The starting design is a nanobody of 122 residues, modelled against a toxin from Bacteroidota, or possibly one domain of it. Its three binding loops, CDR1, CDR2 and CDR3, meet a surface made of helices and an adjoining strand.

Target sequence: MPKYDFLISIKAKEDLQRIWEYTFENWSENQADDYYLSIVNKIEQICDHPFSGIDCDFIRAGYRKAWIKSHVIFYRLASNHTIEIIRILHQKQDVNPDLFL

Starting design: QVQLQESGGGLVQAGGSLRLSCAASGRTVDDYTVGWFRQAPGKEREFVAAVPMFITTTYNADSVKGRFTISRDNAKNTVSLQMNSLKPEDTAVYYCAAVRSPSTDPEYYDYWGQGTQVTVSS

Folding the sequences together gives this model.
Amino acid sequence: MPKYDFLISIKAKEDLQRIWEYTFENWSENQADDYYLSIVNKIEQICDHPFSGIDCDFIRAGYRKAWIKSHVIFYRLASNHTIEIIRILHQKQDVNPDLFL
Amino acid sequence: QVQLQESGGGLVQAGGSLRLSCAASGRTVDDYTVGWFRQAPGKEREFVAAVPMFITTTYNADSVKGRFTISRDNAKNTVSLQMNSLKPEDTAVYYCAAVRSPSTDPEYYDYWGQGTQVTVSS
Repeated sequence: MPKYDFLISIKAKEDLQRIWEYTFENWSENQADDYYLSIVNKIEQICDHPFSGIDCDFIRAGYRKAWIKSHVIFYRLASNHTIEIIRILHQKQDVNPDLFL
Repeated sequence: QVQLQESGGGLVQAGGSLRLSCAASGRTVDDYTVGWFRQAPGKEREFVAAVPMFITTTYNADSVKGRFTISRDNAKNTVSLQMNSLKPEDTAVYYCAAVRSPSTDPEYYDYWGQGTQVTVSS
């Protein structure tokens, strides 16, 4: 099966930066780095298995989600062999369609 | 596929400063971990500094902490290395490299520039 490539949205990059900073401020640089690595590794796993996430029809058709630690990666299949990482939100955050505009 | 071209090398006196630039084409630098590495004659290529993909946090080798600053400019599609308080020990060929993974190990970097010579005289 061909490996998918990925694109990451500006908002998802900002989400990842906030996760790193929050973890650094509340625990340590090593834990912030480990959490960042876990998220990037999960994105790689999604690229290997793009249909492994759960369908998120309530947001928009074609959106899917997958969990990593305390966060949820929201993504979609954008084109042949490419996924787009849309948002990376805390699992306890209330999710509504406006977060994905 | 990304292509990288370094510039800004040259001869500088000890205590001086230099700014290296890594211009990227083909892809945006924001989607890669971009690192600077250096190799002195007869030595192995060593890590200098990196900015990981997607985030603005930076990492420096202990030998250059407080003296070198890496930065990414998405508008110019470049990554720069500001080198201050240069020492003769900083003399080396400096390489810009990129990978779609967080790493400081040169073995994992997929795309490399041609290198730029930095020579620090006493």

Residues are numbered sequentially along each chain, with no antibody numbering scheme. Every structure and every change in binding described here comes from computation, not from measurement.

In CDR1, D30 and D31 form salt bridges with the target's K13. In CDR2, F54 sits among the target's F6, I8, K13 and L16, while I55 lies against its L16, Q17, W20 and Y36. The binder's M53 backbone hydrogen-bonds to target Y36, T56 to target Q17, and Y59 to target D33. In CDR3, R100 reaches the target's D5 and F6, and P102 rests on its Y36, L37 and V40.

What happens when F54Y and I55V in CDR2 are combined with R100S in CDR3?

Prediction: The combination is expected to reduce affinity. The design cannot be placed reliably, so its new contacts are unknown. Tyrosine brings a hydroxyl to a largely nonpolar site, valine shortens the side chain facing the target's W20, and serine lacks the charge that paired with target D5. Any of these could contribute.

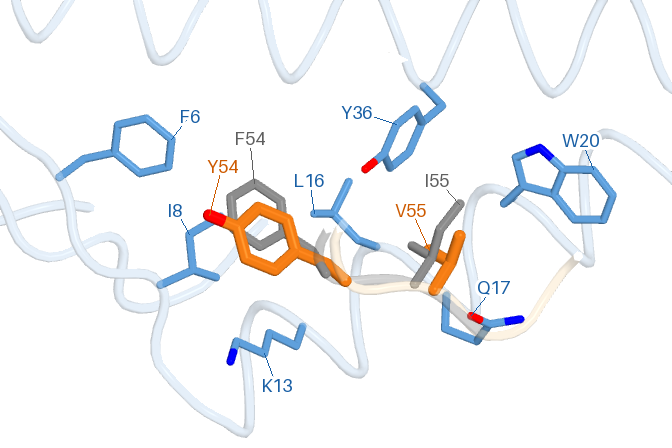
F54Y and I55V near target F6, I8, K13, L16, Q17, W20 and Y36, with old side chains gray, new ones orange and target residues blue. Throughout, dashed lines are the polar contacts of just the one model drawn; a bond that most other predictions lack is treated as absent in the text.

How does the starting design respond to M53Y, F54I and T57W, all in CDR2?

Prediction: This is a poorer predicted binder, with no dependable placement. Bulky rings replace M53, which touched the target's V40, and T57, which touched its W20, while position 54 loses its ring. Crowding or poorer filling is plausible, but the mutations cannot be judged separately.

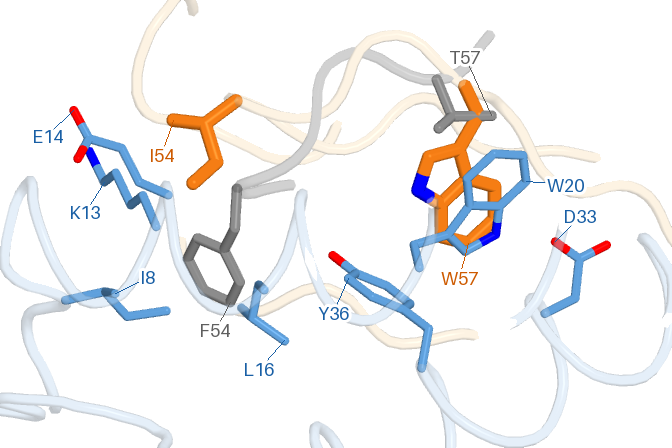
F54I and T57W with target I8, K13, E14, L16, W20, D33 and Y36.

What about D30E in CDR1 together with R100L and P102M in CDR3?

Prediction: The set is computed to be unfavorable, and the binding arrangement is uncertain. Glutamate keeps the charge that paired with the target's K13, but leucine cannot form a salt bridge to its D5, and methionine removes proline's restraint on the loop. The cause is unresolved, and the starting design remains the best design so far.

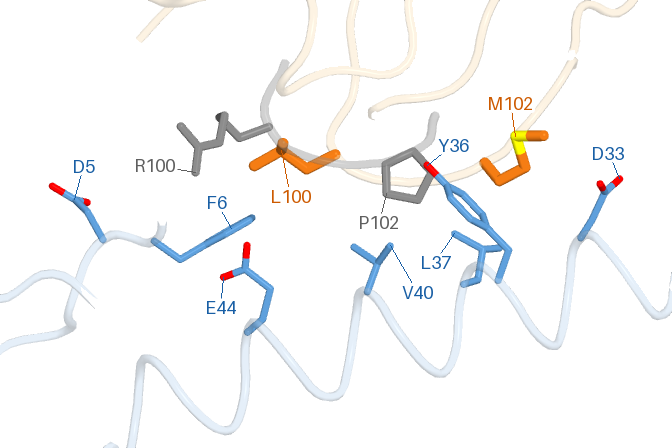
P102M and R100L with target D5, F6, D33, Y36, L37, V40 and E44.

Does E107G, in CDR3, make a difference?

Prediction: Expected affinity is essentially unchanged. Neither glutamate nor glycine keeps in touch with the target, which fits a position outside the interface. The mutation is not kept.

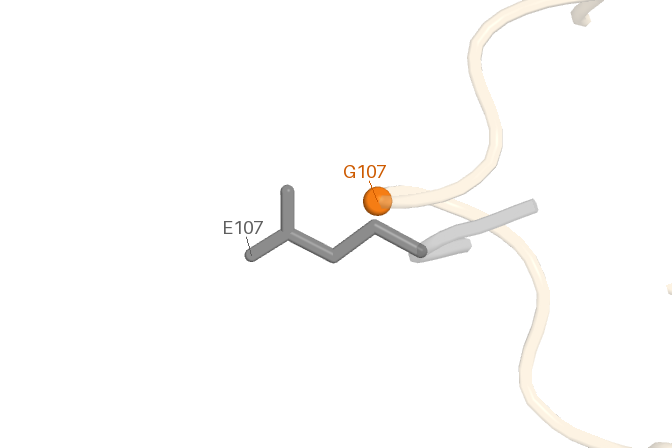
E107G, with no target residue near enough to be drawn.

What does D105E do in the same loop?

Prediction: It is expected to enhance affinity and is carried forward. Neither acid makes a lasting contact with the target. Elsewhere, the binder's M53 stops touching target V40, and R100 no longer lies against target F6. The contacts do not explain the gain.

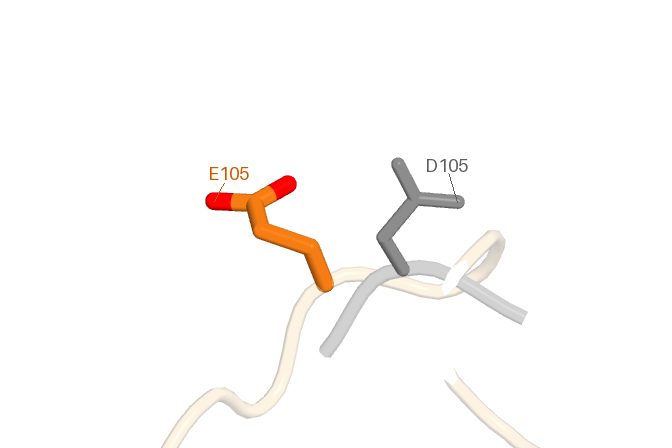
D105E, with no target residue within drawing range.

With E105 in place, what is the effect of F54H in CDR2?

Prediction: The design is a far poorer predicted binder. Phenylalanine was nestled among the target's F6, I8, K13, L16 and V40, whereas the histidine design has no trustworthy placement. Histidine is also a flat ring, but smaller and more polar, so this patch probably needs a hydrophobic partner as well as a suitable shape.

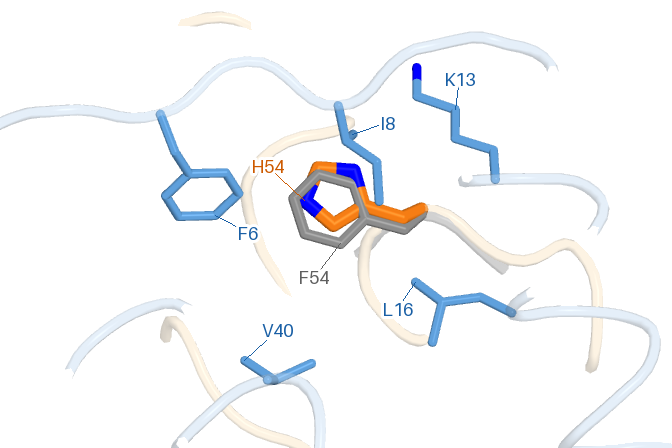
F54H with target F6, I8, K13, L16 and V40.

How does Y59K, at the end of CDR2, compare?

Prediction: Y59K is computed to be favorable and joins E105 in the best design so far. Tyrosine lay against the target's D33 and hydrogen-bonded to it. Lysine forms salt bridges with both E29 and D33 of the target, suggesting that a flexible, positively charged side chain suits this acidic stretch of helix.

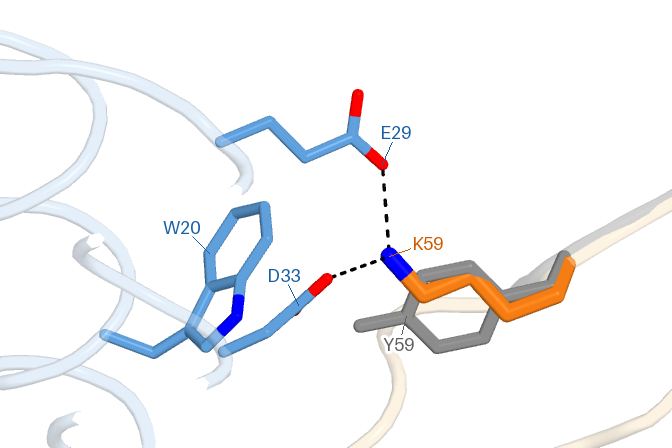
Y59K with target W20, E29 and D33.

What follows from P102R in CDR3?

Prediction: It is expected to reduce affinity sharply. Proline fitted against the target's Y36, L37 and V40, while arginine only grazes L37. The binder's M53 and R100 regain their contacts with target V40 and F6, but this does not compensate. A long, charged side chain seems ill suited to this nonpolar spot, and the loop may also miss proline's rigidity.

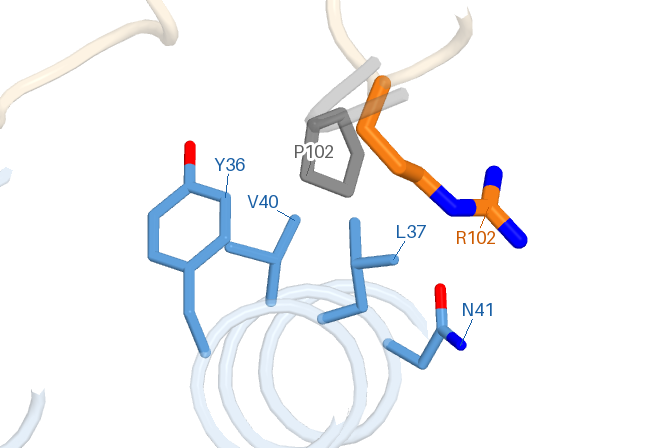
P102R with target Y36, L37, V40 and N41.

And R100N, also in CDR3?

Prediction: This gives a poorer predicted binder. Arginine hydrogen-bonded to the backbone of the target's F6. The shorter, neutral asparagine bonds to target K13 instead, and the nanobody sits differently. Arginine's reach or charge may help hold the original arrangement.

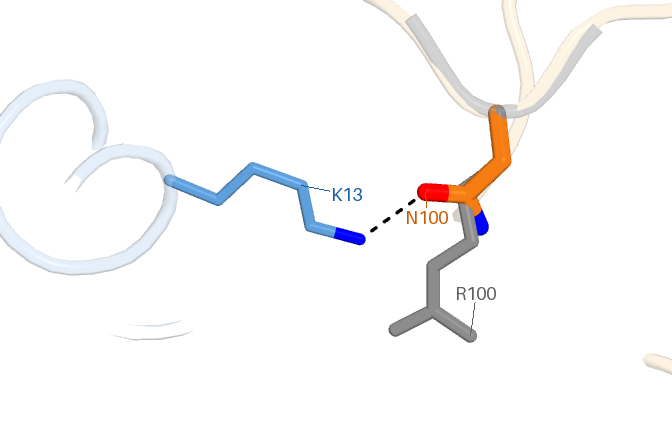
R100N near target K13, with the old binder overlaid on the new pose.

What does M53Y do on its own in CDR2?

Prediction: The mutation is computed to be strongly unfavorable. M53 hydrogen-bonded to the target's Y36 through its backbone, and the tyrosine design cannot be positioned with any certainty. Since tyrosine has the same backbone, the likely trouble is fitting a broad, stiff ring where a flexible chain lay.

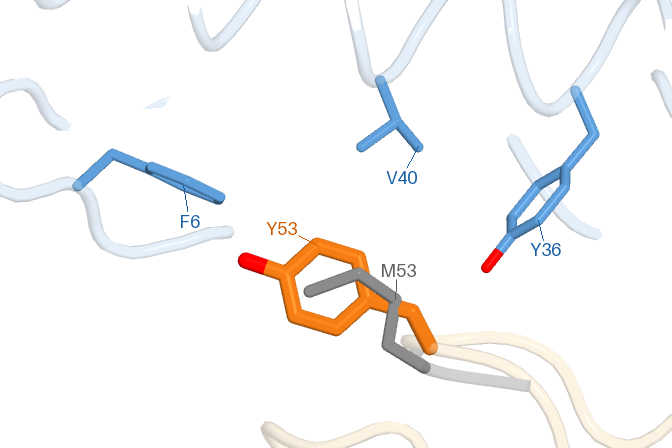
M53Y with target F6, Y36 and V40.

How do D30E and D31N in CDR1 fare alongside R100Q in CDR3?

Prediction: Together they are expected to reduce affinity. E30 keeps the salt bridge to the target's K13, though it no longer lies as snugly against it. N31 loses aspartate's marginal contact with K13, and Q100 loses the hydrogen bond to the target's F6 backbone. The latter echoes R100N, but the cost cannot be assigned to one mutation.

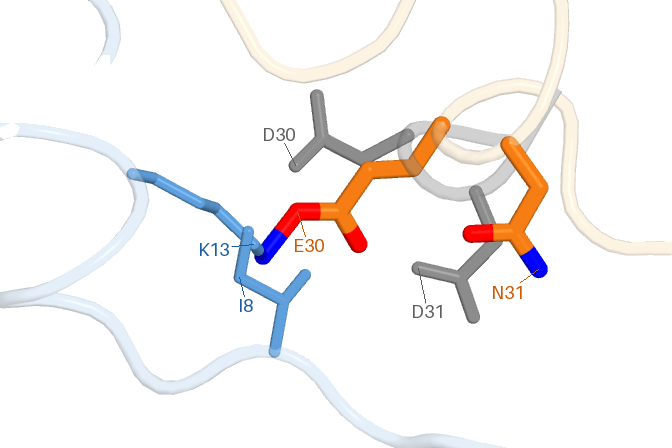
D30E and D31N with target I8 and K13.

What happens with K59R, which exchanges one positive residue for another?

Prediction: The arginine design is a poorer predicted binder, so lysine stays. Lysine paired with the target's E29 and D33, while arginine pairs only with D33. Charge alone is apparently not enough, and lysine's compact tip may fit between the acids more easily.

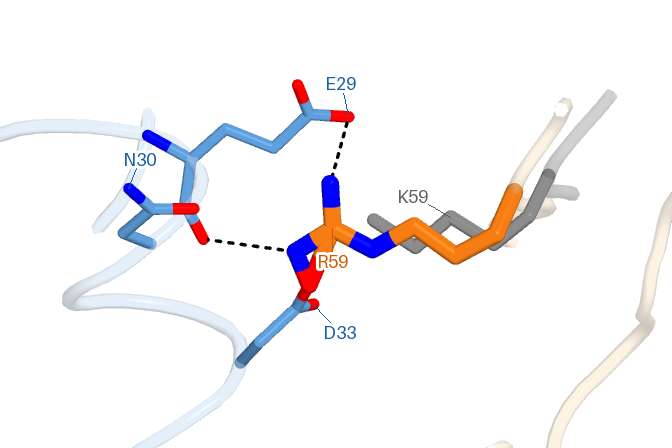
K59R with target E29, N30 and D33.

What is the effect of T57S in CDR2?

Prediction: T57S is computed to be unfavorable. Both threonine and serine touch the target's W20, so no lost partner accounts for this. Threonine's extra methyl group may cover the ring better or steady the loop.

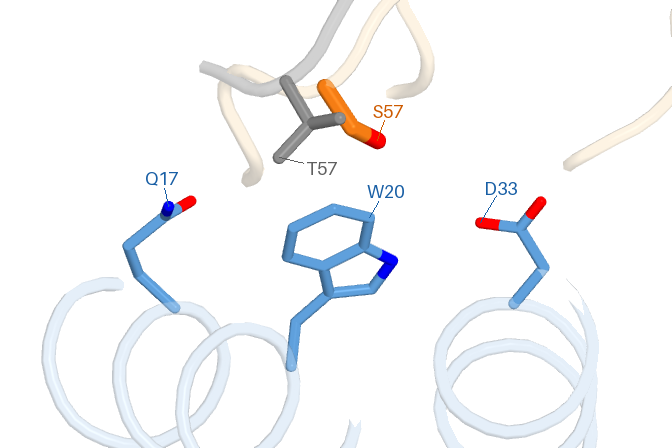
T57S with target Q17, W20 and D33.

How does the design respond to P52W in CDR2?

Prediction: The mutation is expected to enhance affinity, and W52 is carried forward with K59 and E105. Proline touched only the target's Y36. Tryptophan keeps that contact, extends over target D33 and hydrogen-bonds to it, which suggests room here for a longer side chain with a hydrogen-bond donor. Meanwhile, target V40 regains contact with the binder's M53 and loses it with P102.

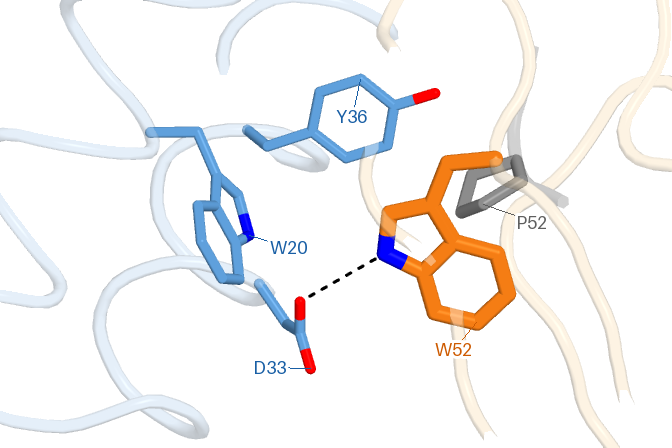
P52W with target W20, D33 and Y36.

What does P102R do now that W52 is present?

Prediction: Again it yields a far poorer predicted binder. This time arginine retains proline's contacts with the target's Y36 and L37, but the binder's W52 loses its hydrogen bond to target D33. Lost contact at position 102 therefore cannot explain both results. Proline's compact shape or its hold on the loop is a more consistent explanation.

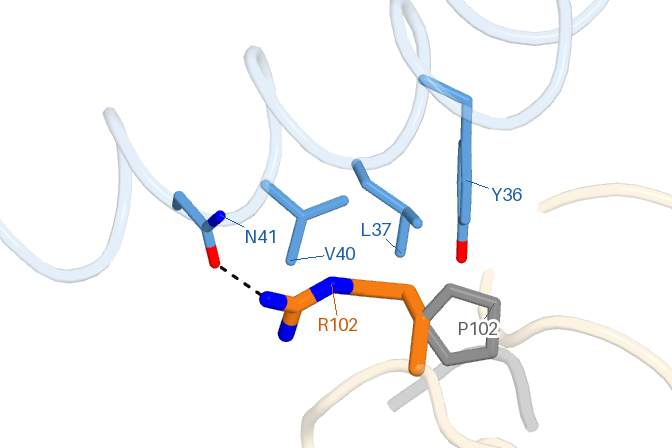
P102R in the W52 design, with target Y36, L37, V40 and N41.

What comes of one mutation in each loop: D31F, F54M and R100V?

Prediction: The trio is expected to reduce affinity greatly. F31 trades a salt bridge with the target's K13 for contact with its F6, V40, I43 and E44. M54 keeps target F6, I8 and L16, leaves K13, and adds Y36, V40 and I43. V100 leaves target F6 and just brushes L37.

Other contacts appear, including a hydrogen bond from the binder's T57 to target Q17. However, D30 loses its salt bridge to target K13, W52 its bond to target D33, and M53 its backbone bond to target Y36. The wider hydrophobic contact apparently does not repay these polar losses, though no single mutation can be blamed.

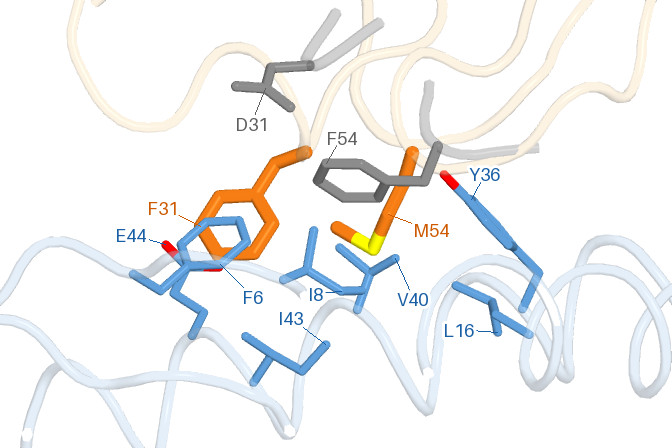
F54M and D31F with target F6, I8, L16, Y36, V40, I43 and E44.

And how do D30E, W52K and V99S, again one per loop, work out?

Prediction: This design is a better predicted binder, and all three mutations are kept. E30 preserves the salt bridge to the target's K13 and also lies against it. K52 replaces tryptophan's hydrogen bond to target D33 with a salt bridge, and rests on target W20 instead of Y36. Position 99 has no persistent target contact before or after.

Elsewhere, the binder's M53 gains contact with target Y36, T57 bonds to target Q17, and F54 exchanges target K13 and L16 for V40, while D31 loses its salt bridge. Lysine beside the acidic patch is an appealing explanation, but none of the mutations is tested alone, and D30E also appears in two designs predicted to be poorer.

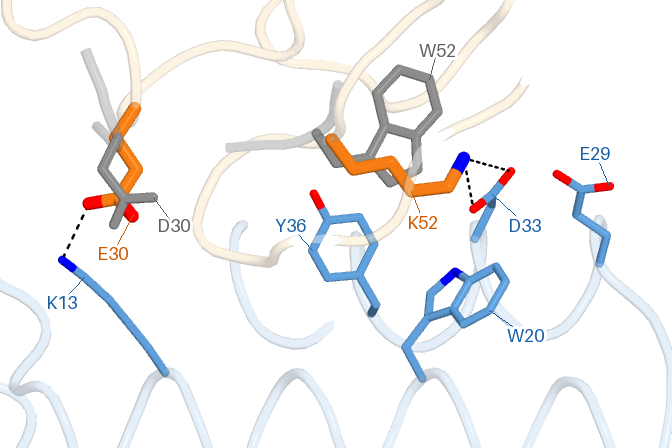
W52K and D30E with target K13, W20, E29, D33 and Y36.

This last design is the best overall. It carries D30E, P52K, Y59K, V99S and D105E, has a confidently modelled interface, and is a far better predicted binder than the starting design.

Final design: QVQLQESGGGLVQAGGSLRLSCAASGRTVEDYTVGWFRQAPGKEREFVAAVKMFITTTKNADSVKGRFTISRDNAKNTVSLQMNSLKPEDTAVYYCAASRSPSTEPEYYDYWGQGTQVTVSS

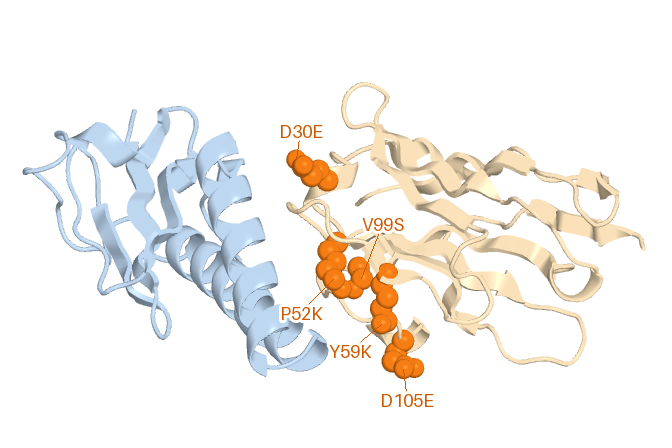
The whole final complex, with the target pale blue, the binder pale orange and side chains that differ from the start as orange spheres.

For this target, the predictions favor a hydrophobic center in CDR2, flanked by complementary charges. The binder's F54 covers the target's F6, I8 and V40, I55 lies against its L16, Q17, W20 and Y36, and the flexible M53 meets its Y36 and V40. T56 and T57 hydrogen-bond to target Q17, with threonine preferred over serine at 57, beside target W20. In CDR3, the compact P102 sits against the target's D33, Y36 and L37.

Around this center, the favored design has an acid at position 30 for the target's K13, and lysines at 52 and 59 for its D33 and E29. It keeps arginine at 100, which ends up paired with target E44, and glutamate at 105, whose predicted benefit is unexplained. The predictions argue most strongly against polar histidine at 54, bulky tyrosine at 53 and arginine at 102. They also disfavor arginine at 59, asparagine at 100, and added hydrophobic contact that comes at the expense of salt bridges and hydrogen bonds.